# Mutating a minibinder against a bacterial VapC toxin

The target is a bacterial VapC family toxin from a type II toxin-antitoxin system.

Target sequence: MARYLLDTHTLLWHLEESAELPIMVRELLLQPTNQVFISVASWWEMAIKLSIGKLNTRAPLAQLMQLADQGYFKSLAIEPSHLLQLAQLPFPANGHRDPFDRLLIAQAQAENLTLLSRDAKFDAYSVQRLS

Starting minibinder sequence: SEERRDFSKKYEYAIKKGIKTLQKGRREGDKEAARQFKKELKQHLIDFYKLDPSWAPEIAEWKKIVYGN

Here is the predicted structure of the unmutated complex.
């Protein structure tokens, strides 16, 4: 019924069973009637950060991808409509400059998804956020 | 149908993951977390049986864990 997009931190927190994941978000992720999407952009961000030593994970990336697949999360590819949305996305003073976060915002707008994220910087944009 | 099978697999995942978390909460003595996870699991077991009664044997085994020790 409800349709959600994970940001990268929330995705990792769920897959690693981190206490950082808010209980309310955990309940939303484990509600079978909700549609939960994982953007390829989040996997791309993780791959880059792992390759340059800016991220440490408890499991290899391939295992994290297998865990996400076991959870039946929907994969969200990057479509031309998402890129068109991104090209028009403003740079508000209190907003993100991180290209991965900006792409997630564009995808959420284009696909009418609610972001699951603790990052209040998303509120500078025309998206719904739950934490 | 394929849609029912997809939802049934989502319930299986949610229940198995929830049981793991419930058992961790019980081991660590976190009574509030255990109460919350048990309540969520009871509802999932009810909803899953309504969705696909062919899972009744598995649901019965999961009930023993959730309602029992």
């Amino acid at each position: 019924m409800a349709r959600y997009l994970l940001d990268t931190h929330t995705l990792l927190w769920h897959l690693e069973e981190s206490a950082e994941l808010p209980i309310m978000v955990r309940e939303l992720l484990l509600q079978p009637t909700n549609q939960v999407f994982i953007s390829v952009a989040s996997w791309w961000e993780m791959a880059i950060k792992l390759s340059i030593g800016k991220l440490n994970t408890r499991a290899p990336l391939a295992q994290l991808m297998q865990l996400a697949d076991q959870g039946y999360f929907k994969s969200l590819a990057i479509e031309p409509s998402h890129l068109l949305q991104l090209a028009q996305l403003p740079f508000p003073a209190n907003g993100h400059r991180d290209p991965f976060d900006r792409l997630l915002i564009a995808q959420a707008q284009a696909e009418n998804l609610t972001l699951l994220s603790r990052d209040a910087k998303f509120d500078a944009y025309s998206v719904q956020r739950l934490s | 149908s394929e849609e029912r099978r997809d939802f049934s697999k989502k319930y299986e995942y949610a229940i198995k993951k929830g049981i793991k978390t419930l058992q961790k909460g019980r081991r660590e003595g976190d009574k509030e977390a255990a109460r919350q996870f048990k309540k969520e699991l009871k509802q999932h077991l009810i909803d899953f049986y309504k969705l696909d009664p062919s899972w009744a044997p598995e649901i019965a085994e999961w009930k023993k864990i959730v309602y029992g020790n």

Nothing here was measured: all structures and outcomes are computed predictions.

## Y13D

Tyr13, on the binder's first helix, hydrogen-bonds to target His14 and rests against Leu30, Gln70, Gly71 and Tyr72. With Y13D, the predicted association deteriorates sharply, and the starting design remains the current lead. The variant cannot be placed on the target with confidence, probably because a short, charged aspartate cannot cover the surface that the ring spans.

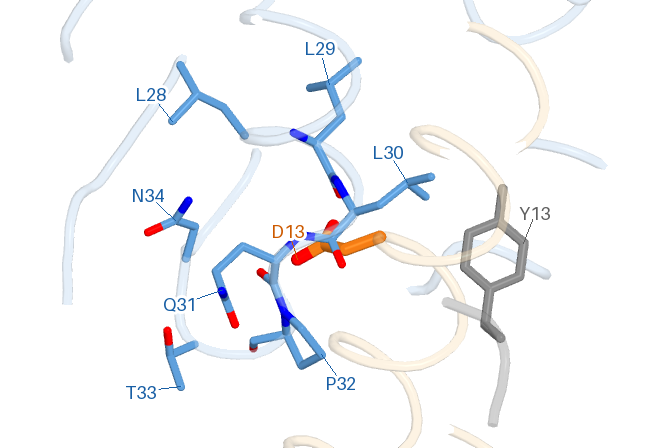
Y13D laid onto the starting design's pose near target Leu28 through Asn34, with the old side chain in gray, the new one in orange and target residues in blue. Throughout, dashed lines are the polar contacts of just the one model drawn; some don't hold up in repeat predictions, and the text doesn't count them.

## A33T

Ala33, on the binder's second helix, makes no steady contact with the target. Once it becomes threonine, the binder is predicted to bind more tightly, and this design becomes the current lead.

The threonine just grazes target Ile23. Binder Phe37 now meets Ile23 too, while binder Glu40 trades its salt bridge with target Arg26 for contact with Glu27. The benefit may come from the helix settling differently as much as from the threonine's own contact.

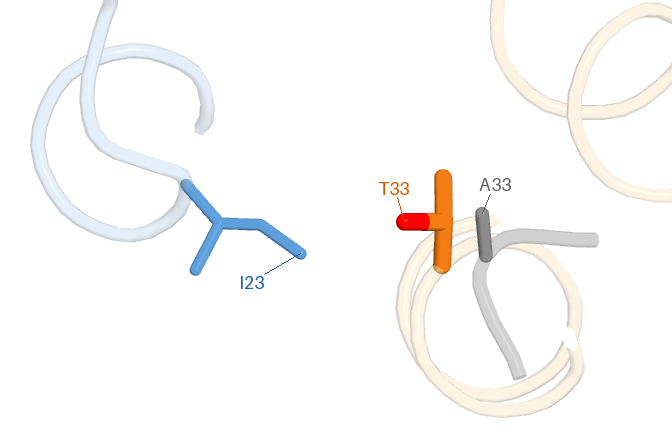
A33T beside target Ile23.

## K17D

Lys17, on the binder's first helix, forms a salt bridge with target Glu17 and leans on Leu30. The binder with K17D is predicted to underperform the current lead, so lysine stays. No reliable bound structure emerges, but the charge reversal suggests a cause: aspartate would repel the glutamate that lysine attracts.

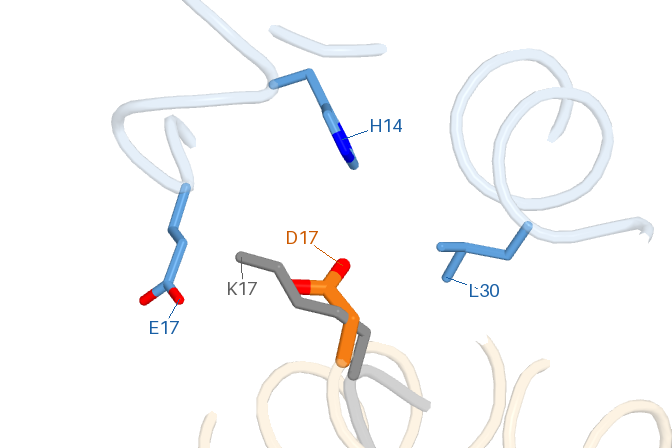
K17D with target His14, Glu17 and Leu30.

## F7L

Phe7, early in the binder's first helix, only brushes the target loop at Pro32 and Thr33. With F7L, the modelled association seems to hold, and the current lead is unchanged. Leucine sits against target Pro32, which suggests that this light contact does not need an aromatic ring.

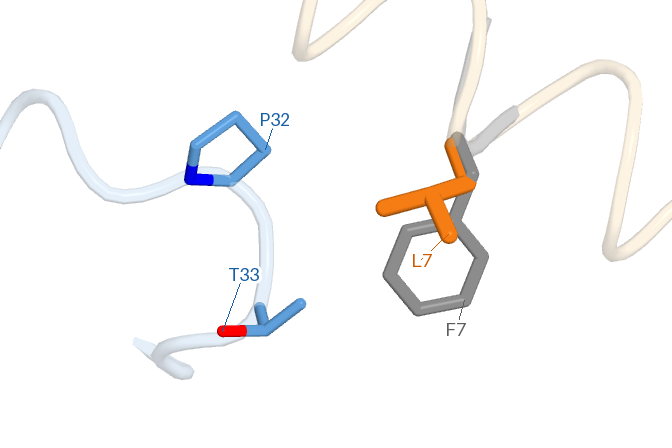
F7L with target Pro32 and Thr33.

## A14S

Ala14, on the binder's first helix, tucks its methyl group against target Leu30 and Pro32. With serine in its place, the binder is expected to bind more loosely, and the mutation is dropped.

Serine keeps the Pro32 contact and hydrogen-bonds to the Leu30 backbone. However, binder His44 loses its own bond to that backbone, and binder Tyr13 lets go of target His14 and Leu30. Even one added hydroxyl may be enough to disturb a snug fit.

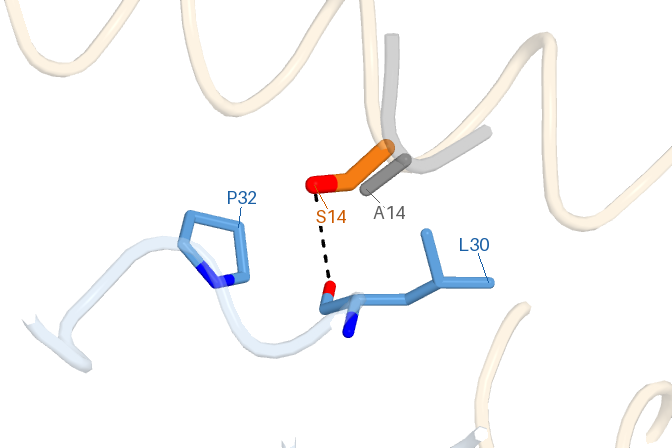
A14S with target Leu30 and Pro32.

## F37Y

Phe37, on the binder's second helix, lies against Ile23 and Arg26 of a target helix. The binder with F37Y falls far behind the current lead in the prediction and is set aside. Its placement on the target is uncertain. Tyrosine adds only a hydroxyl, so the site may lack either the room or a partner for a polar tip.

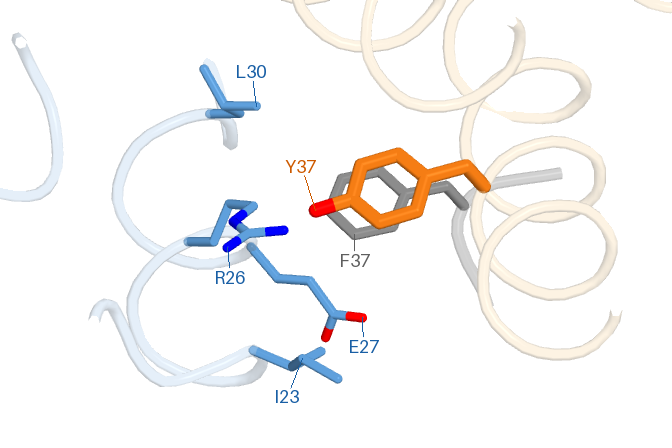
F37Y with target Ile23, Arg26, Glu27 and Leu30.

## Y11Q

Tyr11, on the binder's first helix, rests on target Pro32. With Y11Q, the computed association weakens greatly, so tyrosine is retained. The model settles on no convincing complex. Aromatic rings pair well with proline, and a flexible, polar glutamine is probably a poor substitute for that flat surface.

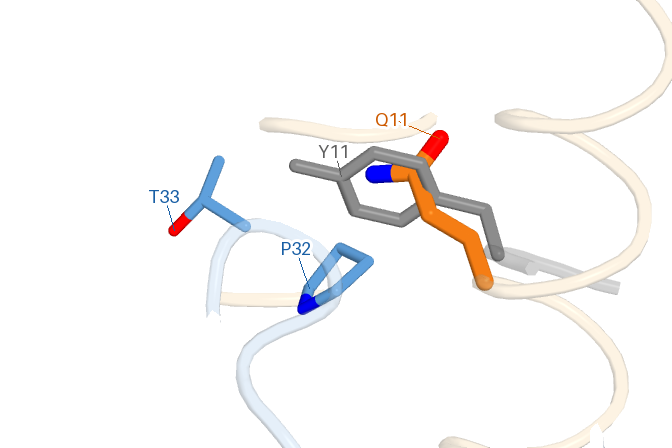
Y11Q with target Pro32 and Thr33.

## H44N

His44, on the binder's second helix, hydrogen-bonds to the backbone of target Leu30 and touches Gln31. Once it becomes asparagine, the binder is predicted to bind about as before, and the current lead keeps histidine.

Asparagine hydrogen-bonds to target Gln31, and binder Lys10 gains bonds to the target backbone at Pro32 and Asn34. Meanwhile, binder Tyr13 and Ala14 lose contact with target Leu30, and Tyr13 loses its bond to target His14. The gains and losses appear to cancel.

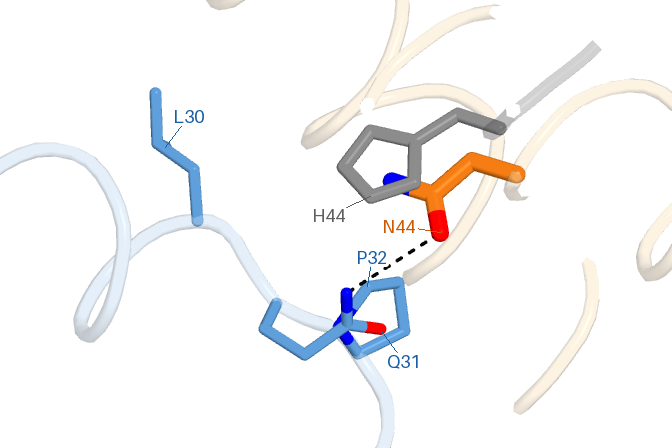
H44N with target Leu30, Gln31 and Pro32.

## D6L

Asp6, near the start of the binder's first helix, has no lasting contact with the target. The binder with D6L is predicted to outbind the current lead and takes its place, carrying A33T along. Leucine reaches target Tyr72, likely extending the interface with a nonpolar surface that suits the ring better than a carboxylate does.

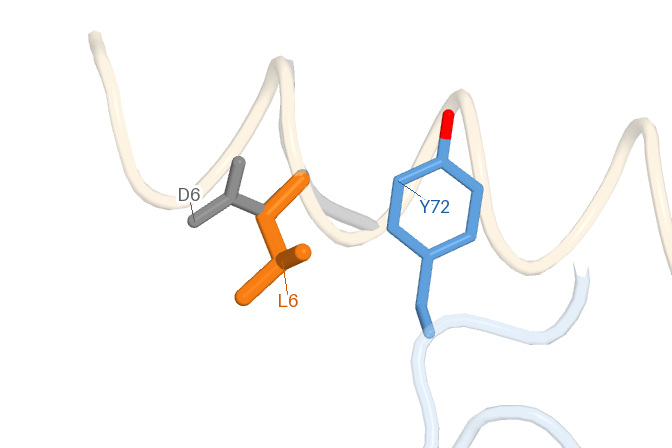
D6L beside target Tyr72.

## F37K

In the current lead, binder Phe37 lies against target Arg26 and Glu27. With F37K, the predicted association deteriorates severely, and phenylalanine stays.

Lysine makes only glancing contact with target Leu30, and binder Glu40 loses touch with target Glu27. Together with F37Y, this suggests that the site wants a broad hydrophobic group with no polar end.

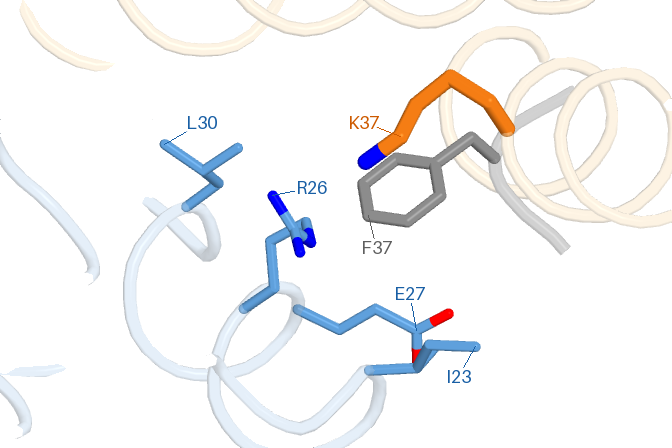
F37K with target Ile23, Arg26, Glu27 and Leu30.

## K10V

Lys10, on the binder's first helix, runs alongside target Pro32 and Tyr72. Once valine replaces it, the binder is expected to bind far more loosely, so the current lead stands. The modelled complex is too uncertain to read contacts from. Valine lacks lysine's reach and charge and is less comfortable in a helix, and any of these could contribute.

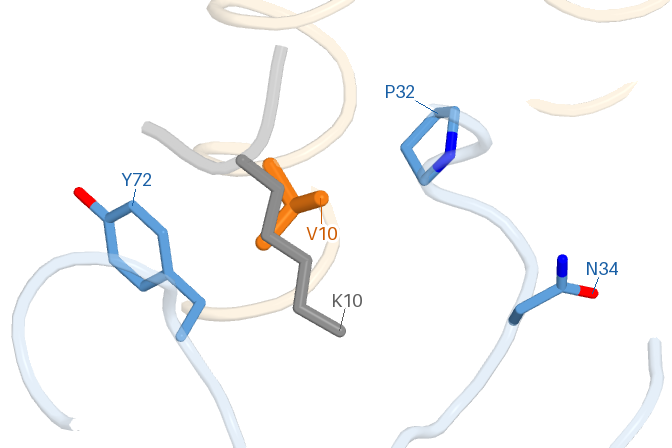
K10V with target Pro32, Asn34 and Tyr72.

## Q36R

Gln36, on the binder's second helix, touches target Ile23 and Glu27. The binder with Q36R outbinds the current lead in the prediction, so the mutation joins A33T and D6L. Arginine preserves the Ile23 contact and forms a salt bridge with Glu27. Giving that acidic residue a positive partner is the likely source of the gain.

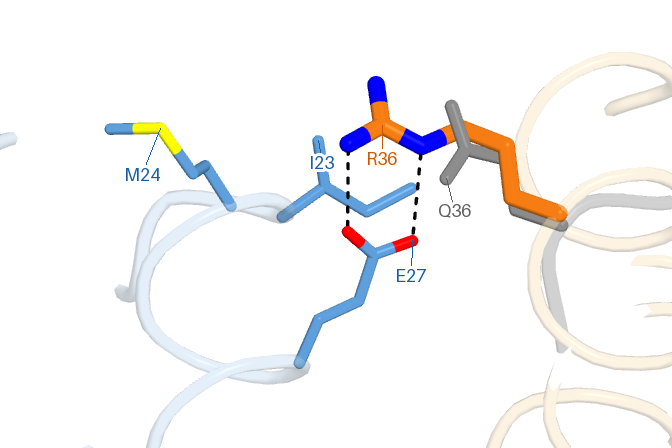
Q36R with target Ile23, Met24 and Glu27.

## E40M

Binder Glu40, one helical turn further on, sits against target Glu27, putting like charges close together. With E40M, the modelled association seems to improve, and this design becomes the current lead.

Methionine contacts both Glu27 and Leu30 on the target, and binder His44 gains contact with target Pro32. The mutation probably helps both by removing repulsion and by adding hydrophobic packing.

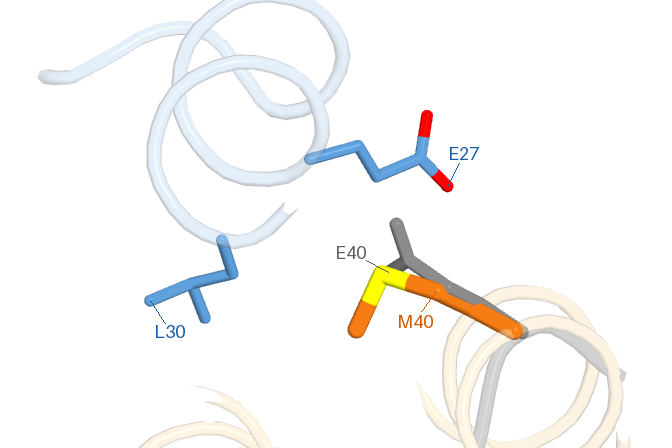
E40M with target Glu27 and Leu30.

## K10M

Binder Lys10 still lies along target Pro32 and Tyr72. With methionine there, the binder is predicted to bind much more loosely, and lysine is kept.

Methionine touches the same residues, so the contacts do not explain the drop. Both valine and methionine remove the charged amino group, which hints that it matters beyond simple packing.

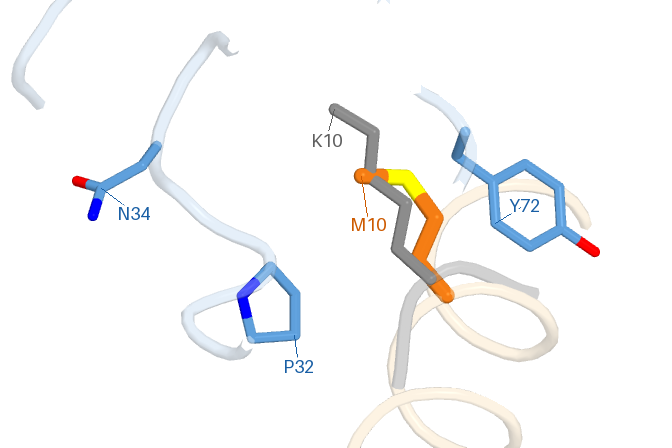
K10M with target Pro32, Asn34 and Tyr72.

## R5K

Arg5, on the binder's first helix, has no steady partner on the target. The binder with R5K roughly matches the current lead in predicted binding and is not carried forward. Lysine finds no partner either, so an exchange that preserves the charge presumably changes little.

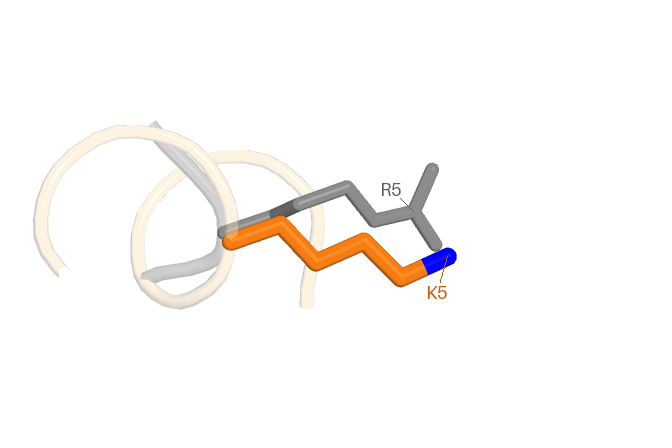
R5K, with no target residue close enough to be drawn.

## R36L

Binder Arg36 rests against target Ile23 and Glu27 and forms a salt bridge with the latter. With R36L, the computed association seems to deteriorate, so arginine stays. Leucine touches both residues but cannot form the salt bridge, which supports the idea that charge pairing is arginine's advantage.

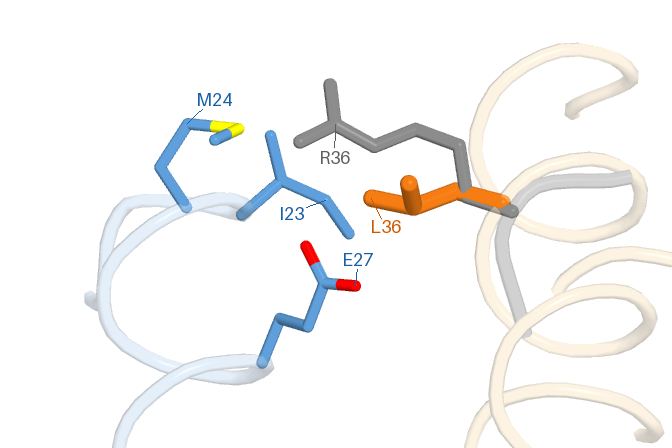
R36L with target Ile23, Met24 and Glu27.

## A14L

Binder Ala14 remains nestled against target Leu30 and Pro32. Once it becomes leucine, the binder is predicted to bind far more loosely, and the design is set aside.

Leucine meets the same residues, but contacts shift along the helix. Binder Leu6 and Lys9 lose target Tyr72, while binder Tyr13 picks it up and loses its bond to target His14. Binder Lys10 gains bonds to the target backbone at Pro32 and Asn34. The extra bulk probably pushes the helix out of its preferred seat.

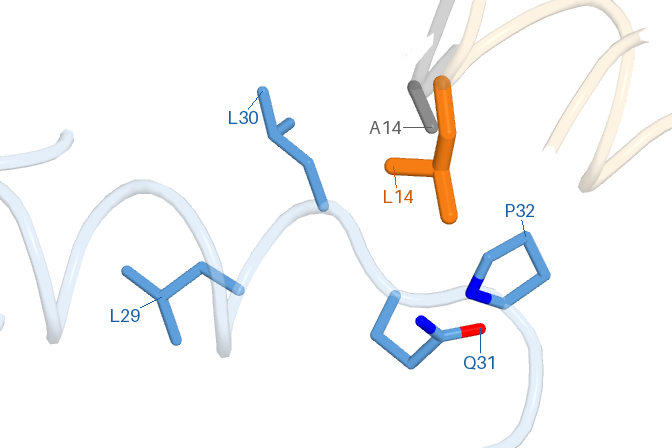
A14L with target Leu29, Leu30, Gln31 and Pro32.

## H44V

Binder His44 now touches target Gln31 and Pro32 while hydrogen-bonding to the Leu30 backbone. The binder with H44V is expected to underperform the current lead, so histidine remains.

Valine keeps only the Pro32 contact. Binder Tyr13 exchanges target His14 and Leu30 for Tyr72, binder Lys9 loses Tyr72, and binder Lys10 bonds to the target backbone at Pro32 and Asn34. Asparagine causes some of the same shifts without a penalty, so the difference may be that valine's side chain cannot hydrogen-bond.

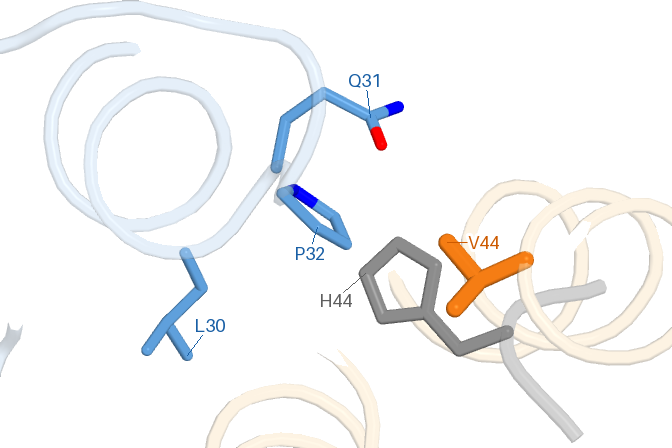
H44V with target Leu30, Gln31 and Pro32.

## A14V

This design puts valine in place of binder Ala14, the neighbor of target Leu30 and Pro32. With A14V, the predicted association weakens, and the current lead keeps alanine.

Valine retains both contacts, but binder Tyr13 again trades target His14 and Leu30 for Tyr72. Binder Lys9 loses Tyr72, and binder Lys10 gains the backbone bonds to target Pro32 and Asn34. Serine, valine and leucine are all larger than alanine, and the largest costs the most, which points to limited space.

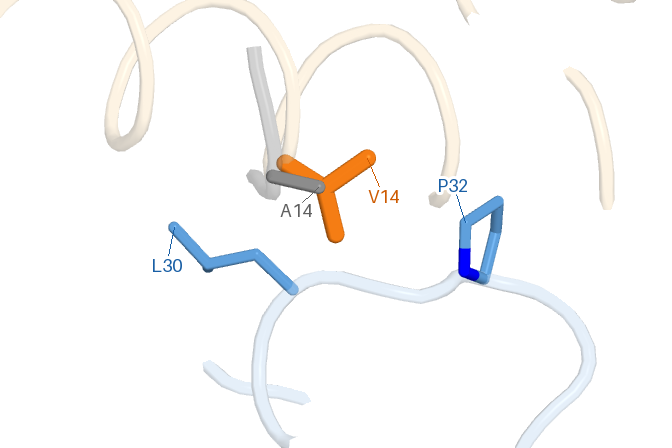
A14V with target Leu30 and Pro32.

## The design with D6L, A33T, Q36R and E40M

The best design of the series combines these four mutations and is predicted to bind far better than the starting design, with a confidently modelled interface.

Final sequence: SEERRLFSKKYEYAIKKGIKTLQKGRREGDKETARRFKKMLKQHLIDFYKLDPSWAPEIAEWKKIVYGN

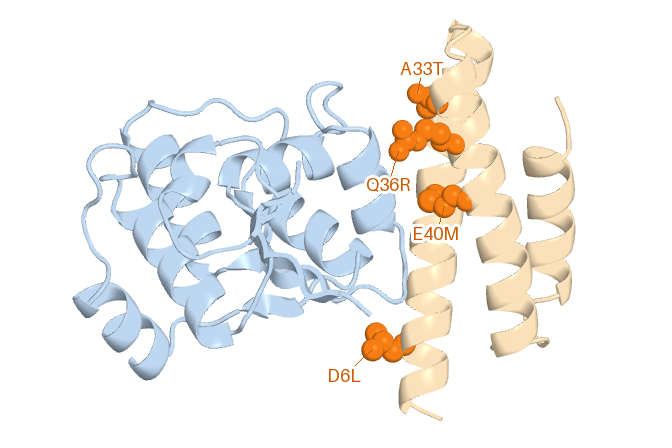
The whole final complex, with the target in pale blue, the binder in pale orange and the side chains that differ from the start as orange spheres.

## What this target wants from a binder

On the binder's first helix, the predictions favor close packing around target Leu30, Pro32 and Tyr72. That means aromatic rings at Tyr11 and Tyr13, a very small side chain at Ala14, and a hydrophobic Leu6 to reach target Tyr72. Lysine is preferred at position 17, opposite target Glu17, and at position 10, where methionine's similar contacts are not enough. Positions 5 and 7 tolerate the conservative changes tried.

On the second helix, the predictions favor side chains that complement the target stretch from Ile23 to Pro32. Binder Thr33 meets target Ile23, binder Arg36 pairs its positive charge with target Glu27, and binder Phe37 and Met40 supply nonpolar surface. Position 44 does best with a side chain that can hydrogen-bond, such as histidine or asparagine.

The predictions disfavor acidic residues facing target Glu17 or Glu27, added bulk at binder position 14, and a polar or charged tip at position 37. They also argue against replacing the binder's Tyr11 or Tyr13 with smaller polar residues, or its Lys10, Arg36 or His44 with nonpolar ones.